Scientist: The target is a GNAT family acetyltransferase from Microscilla, or possibly one domain of it: MIKITNNLILHEIGISDNPTLLRLMHHVYPQAYQHLWKDQGTHYINTIYGLENFQQELQDPDSLYCFVVYDETIVGILRLLDNASLVDLPNEPATKLHRIYIDNNVRGKGIGKALIDWTTQRAAKQGHTIVWLEAMDTQEVAIGFYEKQGFSISGKGRLELDLLYPHLRGMYRMWKHAIKII

The starting minibinder is: RRRGRRMGRHGYSKKLLLVLAESRIEHLDQLIAMFPGDERLRALRRRAQAVYERLARSSGKDKDEMDAFFDAIDEIDDETYDALEAAQAAARR

Predicted structure:
């Protein structure tokens, strides 16, 4: 258990958590992203969070992969990748905020900010100077949230998956300092 | 082979432990469907069911008992990981 606040913890997940993970992501991911996909994201969710890919990801020693638990309820996931260089700042030791998905039912509780603040502090303790992420370029609410947390856009990419609508494949790379520069 | 063991109290609630235990049962049911001849998986599934039933009947107020339930779930995880790797290796041959 990693304690973030008195009512917000991270549970590091293992292989036996796969059915809960898959069910959770079928509930949470579509709330923000189903409109991007011809099949509402069903194939993507089954592929990314299915047992085969999950087992491979659990073998990555640079991965921290957790359930986000708020008031004793699993409400989302957090996945961090250590030593994951940002192509736009290749000389910066970096933590990638790979996955952050929180159920809409707990919006407005400050969970996203608390997770980003904790991630930033963890990155600094590991000697990383930046935290970065990718956001779908049409997700205005998410982008606005990350900008409020101090992230800036550094570049553009594309997620080239056949079931994504072609005009919705764009992504921003966004980053922030892990160490406060004064 | 196992993850680093934390020292001291785990701090998991009965509510969360029930969700974790249910996930072990469900995962083991899926693995048994994939490897129907594997007795080790069936034994683990019986252990997970027993842990769930004892946990469900508990008050949830005894912190030492909740830590013991977490330890039991964690042990099932470790053994399931080993059993899955062995079953997959055997199937590749």

Colleague: All structures and binding effects here are computed, and however plausible, none is measured.

Scientist: How is a candidate with binder Tyr81 to Phe predicted to fare against the starting design?

Colleague: It fares better and becomes the parent, the design that further mutations build on. On helix 3, tyrosine rests against the target's Ile15, while phenylalanine also reaches Leu58 and Gln59. Binder Asp77 gains contact with target Gly14 and hydrogen bonds to the backbone of Ile15 and Ser16. Dropping the hydroxyl probably lets the ring settle into a largely nonpolar patch.

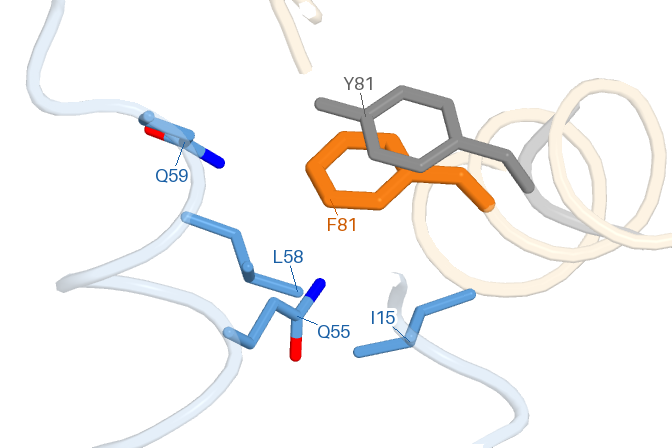
Binder Tyr81 to Phe, with the old side chain gray, the new one orange, and target Ile15, Gln55, Leu58 and Gln59 blue. Throughout, dashed lines are the polar contacts of just the one model drawn; the text goes by what most predictions agree on, which may be fewer bonds.

Scientist: Is the predicted effect of binder Ser13 to His on affinity enhancing, neutral or detrimental?

Colleague: Neutral, so the parent stays. Serine, in the loop before helix 1, touches the target's Glu72, and histidine adds a hydrogen bond to it. That bond may gain little over those the glutamate can make with water.

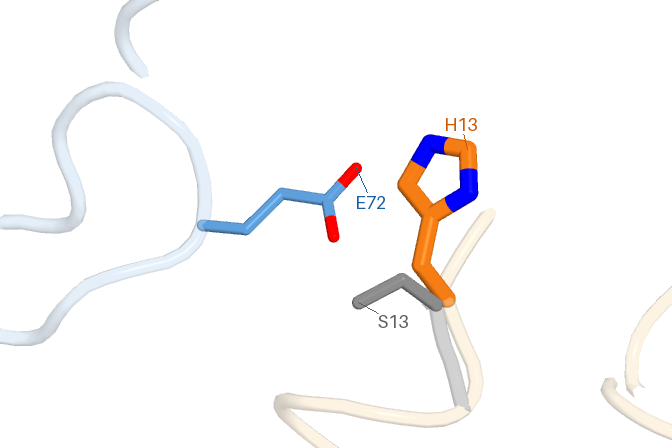
Binder Ser13 to His beside target Glu72.

Scientist: Could binder Arg5 to Lys weaken the interaction?

Colleague: Unlikely; predicted binding stays similar, and the parent is kept. This loop arginine only grazes the target's Glu12, and lysine finds no lasting partner, so there seems little to lose.

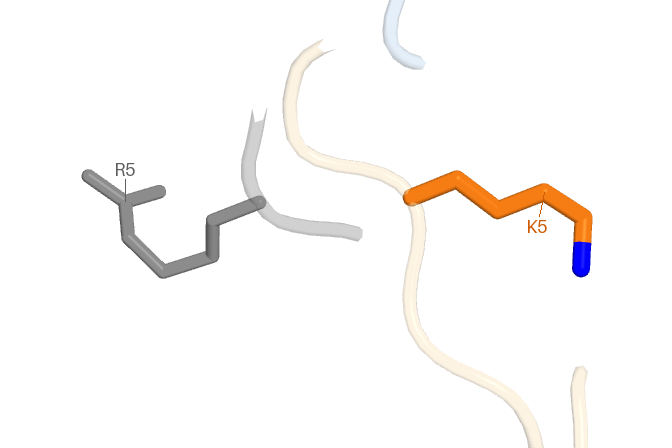
Binder Arg5 to Lys, with the old binder laid onto the new pose and no target residue near enough to draw.

Scientist: Do Arg24 to Lys and Phe81 to Lys together make a weaker binder?

Colleague: Yes, a far weaker one in the predictions, so neither is kept. On helix 1, Lys24 preserves arginine's contact with target Ser16 and its salt bridge to Asp17. Lys81, however, hardly reaches target Ile15 and loses Leu58 and Gln59, while binder Asp77 and Thr80 also lose contacts. I suspect the charge on that nonpolar patch, but the pair doesn't isolate it.

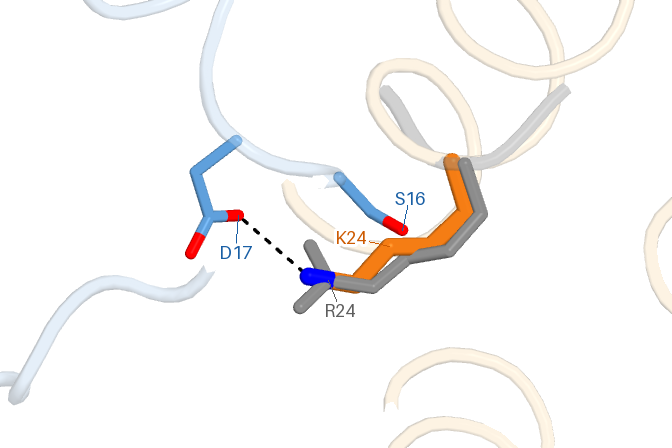
Binder Arg24 to Lys beside target Ser16 and Asp17.

Scientist: How does binder Arg24 to Leu compare with the parent?

Colleague: Its predicted binding is far worse, and it is dropped. Leucine still touches target Ser16 but cannot form the salt bridge to Asp17. Binder Ser13 gains a hydrogen bond to target Glu72, but binder Thr80 loses target Ile15, and Phe81 loses Gln59. The missing charge pair is the likeliest cause.

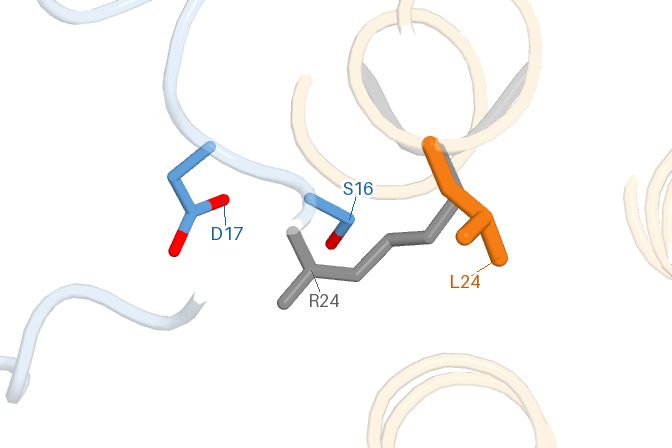
Binder Arg24 to Leu beside target Ser16 and Asp17.

Scientist: How would you classify binder Arg3 to Phe with Ser23 to Asp?

Colleague: Strongly detrimental to predicted binding, so the parent stands. No reliable bound arrangement emerges, which leaves the new contacts unknown. In the parent, loop residue Arg3 merely brushes target Glu12, while Ser23 on helix 1 hydrogen-bonds to target Thr20 and the backbone of Ser16. A larger, charged aspartate may not fit there, particularly near target Asp17, though either mutation could be responsible.

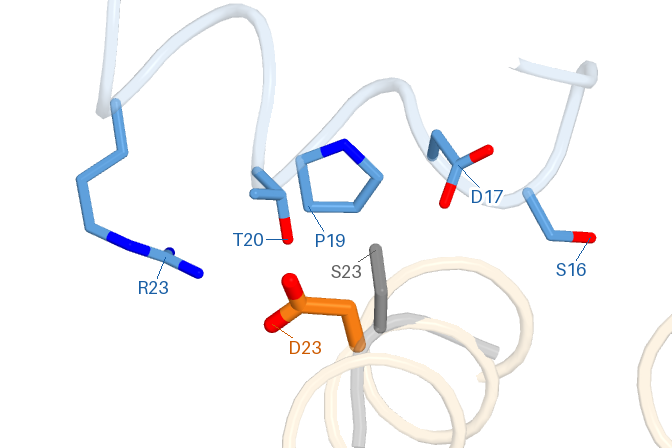
Binder Ser23 to Asp, laid onto the earlier design's pose, with target Ser16, Asp17, Pro19, Thr20 and Arg23.

Scientist: Could binder Arg9 to Lys loosen the complex?

Colleague: Probably not; computed affinity is about the same, and the parent is unchanged. Neither side chain holds a steady contact with the target from this loop position, and the charge is preserved.

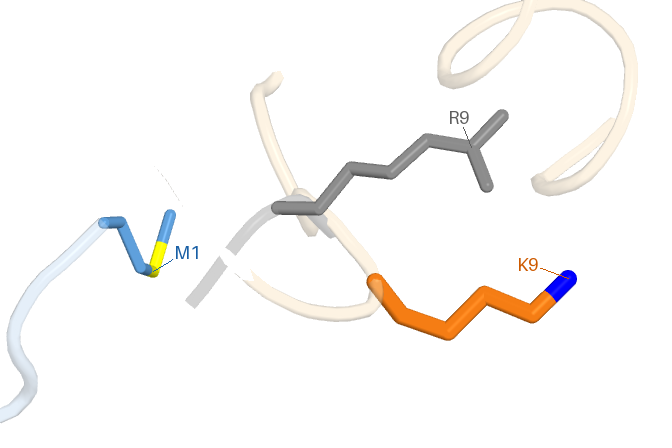
Binder Arg9 to Lys near target Met1.

Scientist: I wonder whether binder Arg1 to His plus Phe81 to Leu gives weaker binding.

Colleague: Yes, it is predicted to be weaker, and both are set aside. Arg1, at the tip of the loop, only skims target Leu58 and Gln59, and histidine makes no stable contact. Leu81 loses the ring's hold on target Ile15, Leu58 and Gln59, and binder Asp77 loses target Gly14 and its bonds to the target backbone. Being hydrophobic may not be enough at 81 without a ring's reach, although the other mutation may contribute.

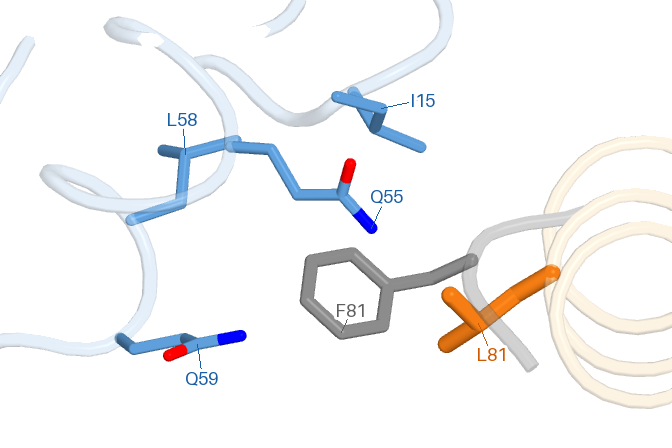
Binder Phe81 to Leu with target Ile15, Gln55, Leu58 and Gln59.

Scientist: How does the candidate with binder Glu26 to Asn and Leu31 to Phe fare?

Colleague: Far worse in the predictions, with no trustworthy docking, so we keep the parent. Both positions are on helix 1. In the parent, Glu26 lies against target Pro19 and forms a salt bridge with Arg23, which neutral asparagine cannot do. Leu31 just reaches target Leu51, and a bulkier ring could crowd that spot or the binder's own fold. The two effects can't be separated.

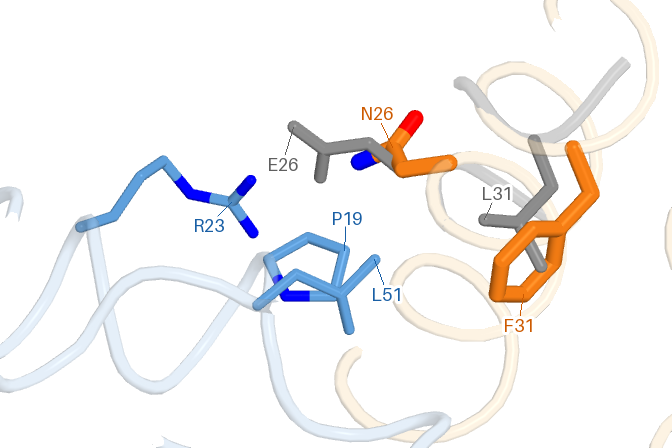
Binder Glu26 to Asn and Leu31 to Phe with target Pro19, Arg23 and Leu51.

Scientist: Is binder Asp77 to Glu enhancing, neutral or detrimental?

Colleague: Very detrimental to predicted affinity, and it isn't carried forward. Like aspartate, glutamate on helix 3 touches target Gly14 and hydrogen-bonds to the Ser16 side chain and the backbone of Ile15 and Ser16. These residues begin a target helix, where free backbone NH groups welcome a carboxylate. But binder Thr80, Phe81 and Leu84 lose target Ile15, Gln59 and Leu51, respectively. The extra methylene perhaps keeps the bonds at the cost of displacing helix 3.

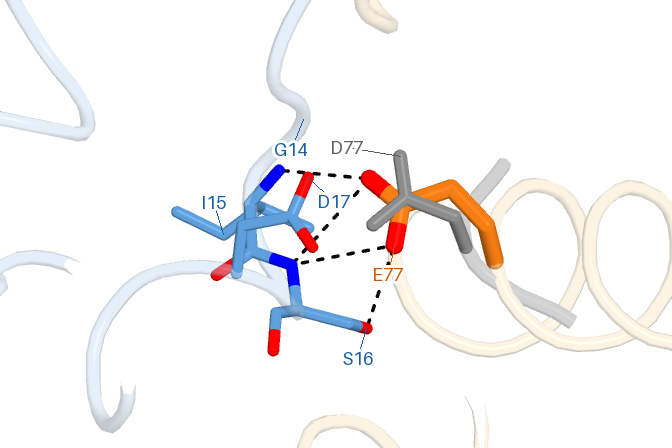
Binder Asp77 to Glu with target Gly14, Ile15, Ser16 and Asp17.

Scientist: Could binder Leu20 to Gln weaken the interaction?

Colleague: Yes, it is expected to weaken it greatly, so leucine stays. From helix 1, leucine lies against His11 on a target strand. Glutamine hydrogen-bonds to that histidine instead, while binder Ser13, Leu16 and Asp77 lose target Glu72, Val69 and Gly14, respectively. Nonpolar cover for His11 seems worth more than a hydrogen bond from this position.

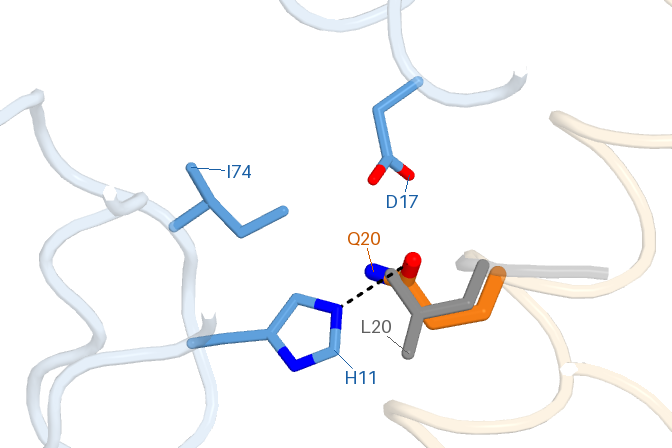
Binder Leu20 to Gln with target His11, Asp17 and Ile74.

Scientist: Does Tyr12 to Phe with Ser13 to Leu make this a weaker binder?

Colleague: Not weaker, just about equivalent as modelled, so the parent remains. In the loop, Phe12 gives up tyrosine's contacts with target Met1 and His11, hydrogen bond included, and only grazes Glu72. Leu13 now lies against target Met1 and Ile9 and bonds to Glu72 through its backbone. Binder Phe70 also reaches target Met1. Binder Lys15 loses its bond to target Thr73, and binder Asp77 touches target Ile15 but loses its backbone bonds and sits near the like-charged Asp17. Gains and losses apparently cancel.

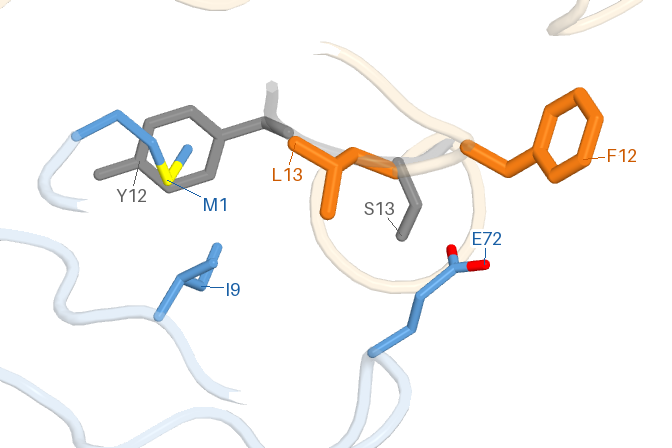
Binder Tyr12 to Phe and Ser13 to Leu, with the old binder laid onto the new pose, beside target Met1, Ile9 and Glu72.

Scientist: How does binder Arg5 to Phe with Leu20 to Lys compare with the parent?

Colleague: Far worse by prediction, and neither is adopted. Phe5 loses arginine's faint contact with target Glu12. Lys20 leaves target His11 and scarcely reaches Asp17. Binder Tyr12 also loses its bond to target His11, while Ser13 and Asp77 lose target Glu72 and Gly14. This fits a nonpolar preference at 20, though Phe5 may share the blame.

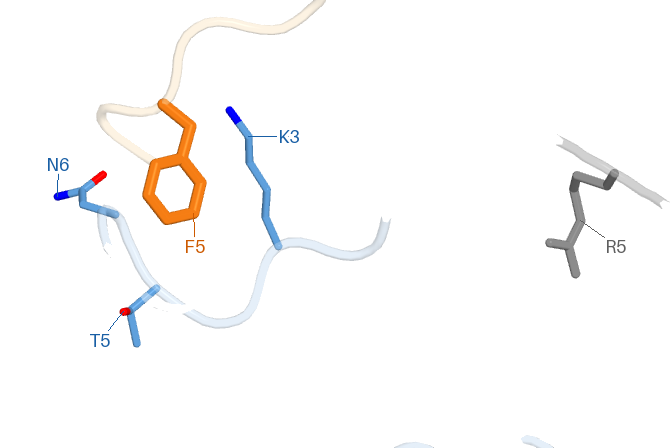
Binder Arg5 to Phe, with the old binder laid onto the new pose, near target Lys3, Thr5 and Asn6.

Scientist: How would you classify the effect of binder Leu31 to Ala?

Colleague: Detrimental to computed affinity, so the parent holds. Leucine's light touch on target Leu51 disappears, and binder Leu84 loses target Gln55. Those small changes don't fully explain the result; leucine may also help brace the binder's helices.

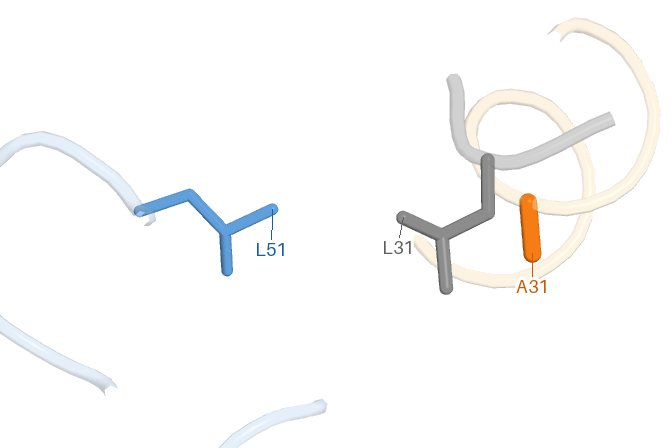
Binder Leu31 to Ala near target Leu51.

Scientist: Could binder Leu20 to Phe with His27 to Phe weaken the interaction?

Colleague: Unlikely; it is predicted to strengthen it, and this candidate becomes the parent. Phe20 keeps leucine's contact with target His11. Further along helix 1, Phe27 keeps histidine's contacts with target Ile15, Ser16 and Pro19 and adds Leu51. Binder Ser13 trades simple contact with target Glu72 for a hydrogen bond, binder Leu16 shifts from target Ile74 to Glu72, and binder Lys15 loses target Thr73. Broader nonpolar packing plausibly helps, but neither ring can be credited alone.

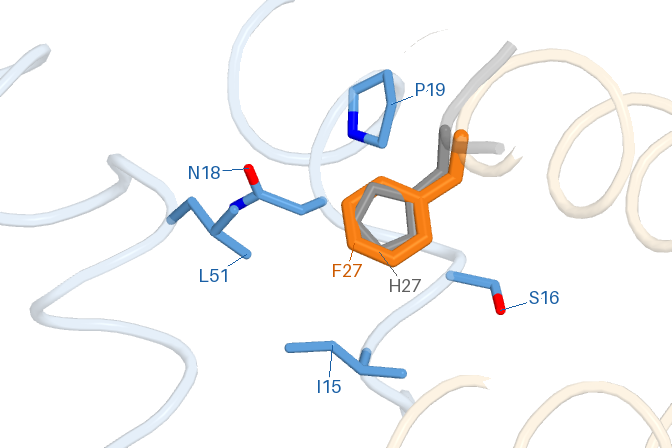
Binder His27 to Phe with target Ile15, Ser16, Asn18, Pro19 and Leu51.

Scientist: Which design is best overall?

Colleague: The one carrying Tyr81 to Phe, Leu20 to Phe and His27 to Phe. It is predicted to bind far better than the start, with a confidently modelled interface: RRRGRRMGRHGYSKKLLLVFAESRIEFLDQLIAMFPGDERLRALRRRAQAVYERLARSSGKDKDEMDAFFDAIDEIDDETFDALEAAQAAARR

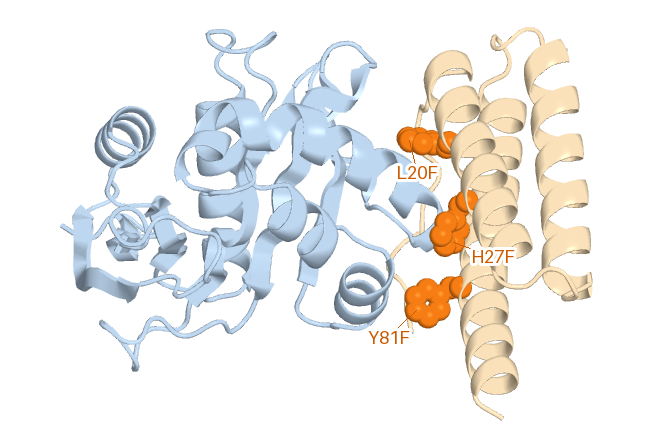
The final complex, with the target pale blue, the binder pale orange, and side chains that differ from the start as orange spheres.

Scientist: So what does this target want from a binder?

Colleague: The predictions favor nonpolar side chains around the target's Ile15, Pro19, Leu51 and Leu58, supplied by binder Phe27, Phe81 and Leu84, with Leu31 nearby. They also favor a nonpolar residue at binder position 20 against target His11, flanked in the best design by binder Tyr12 and Leu16.

The polar contacts appear to need the right length and charge: a short aspartate at binder 77 for the backbone of target Ile15 and Ser16, and arginine at binder 24 for target Asp17. Binder Glu26 pairs with target Arg23, and binder Ser23 and Gln88 bond to target Thr20 and Gln55, though none of these is tested alone.

The predictions disfavor lengthening Asp77, removing the charge at 24, shrinking Leu31, putting a polar residue at 20 and, less certainly, losing the ring at 81. The single mutations at binder loop positions 5, 9 and 13 make little predicted difference.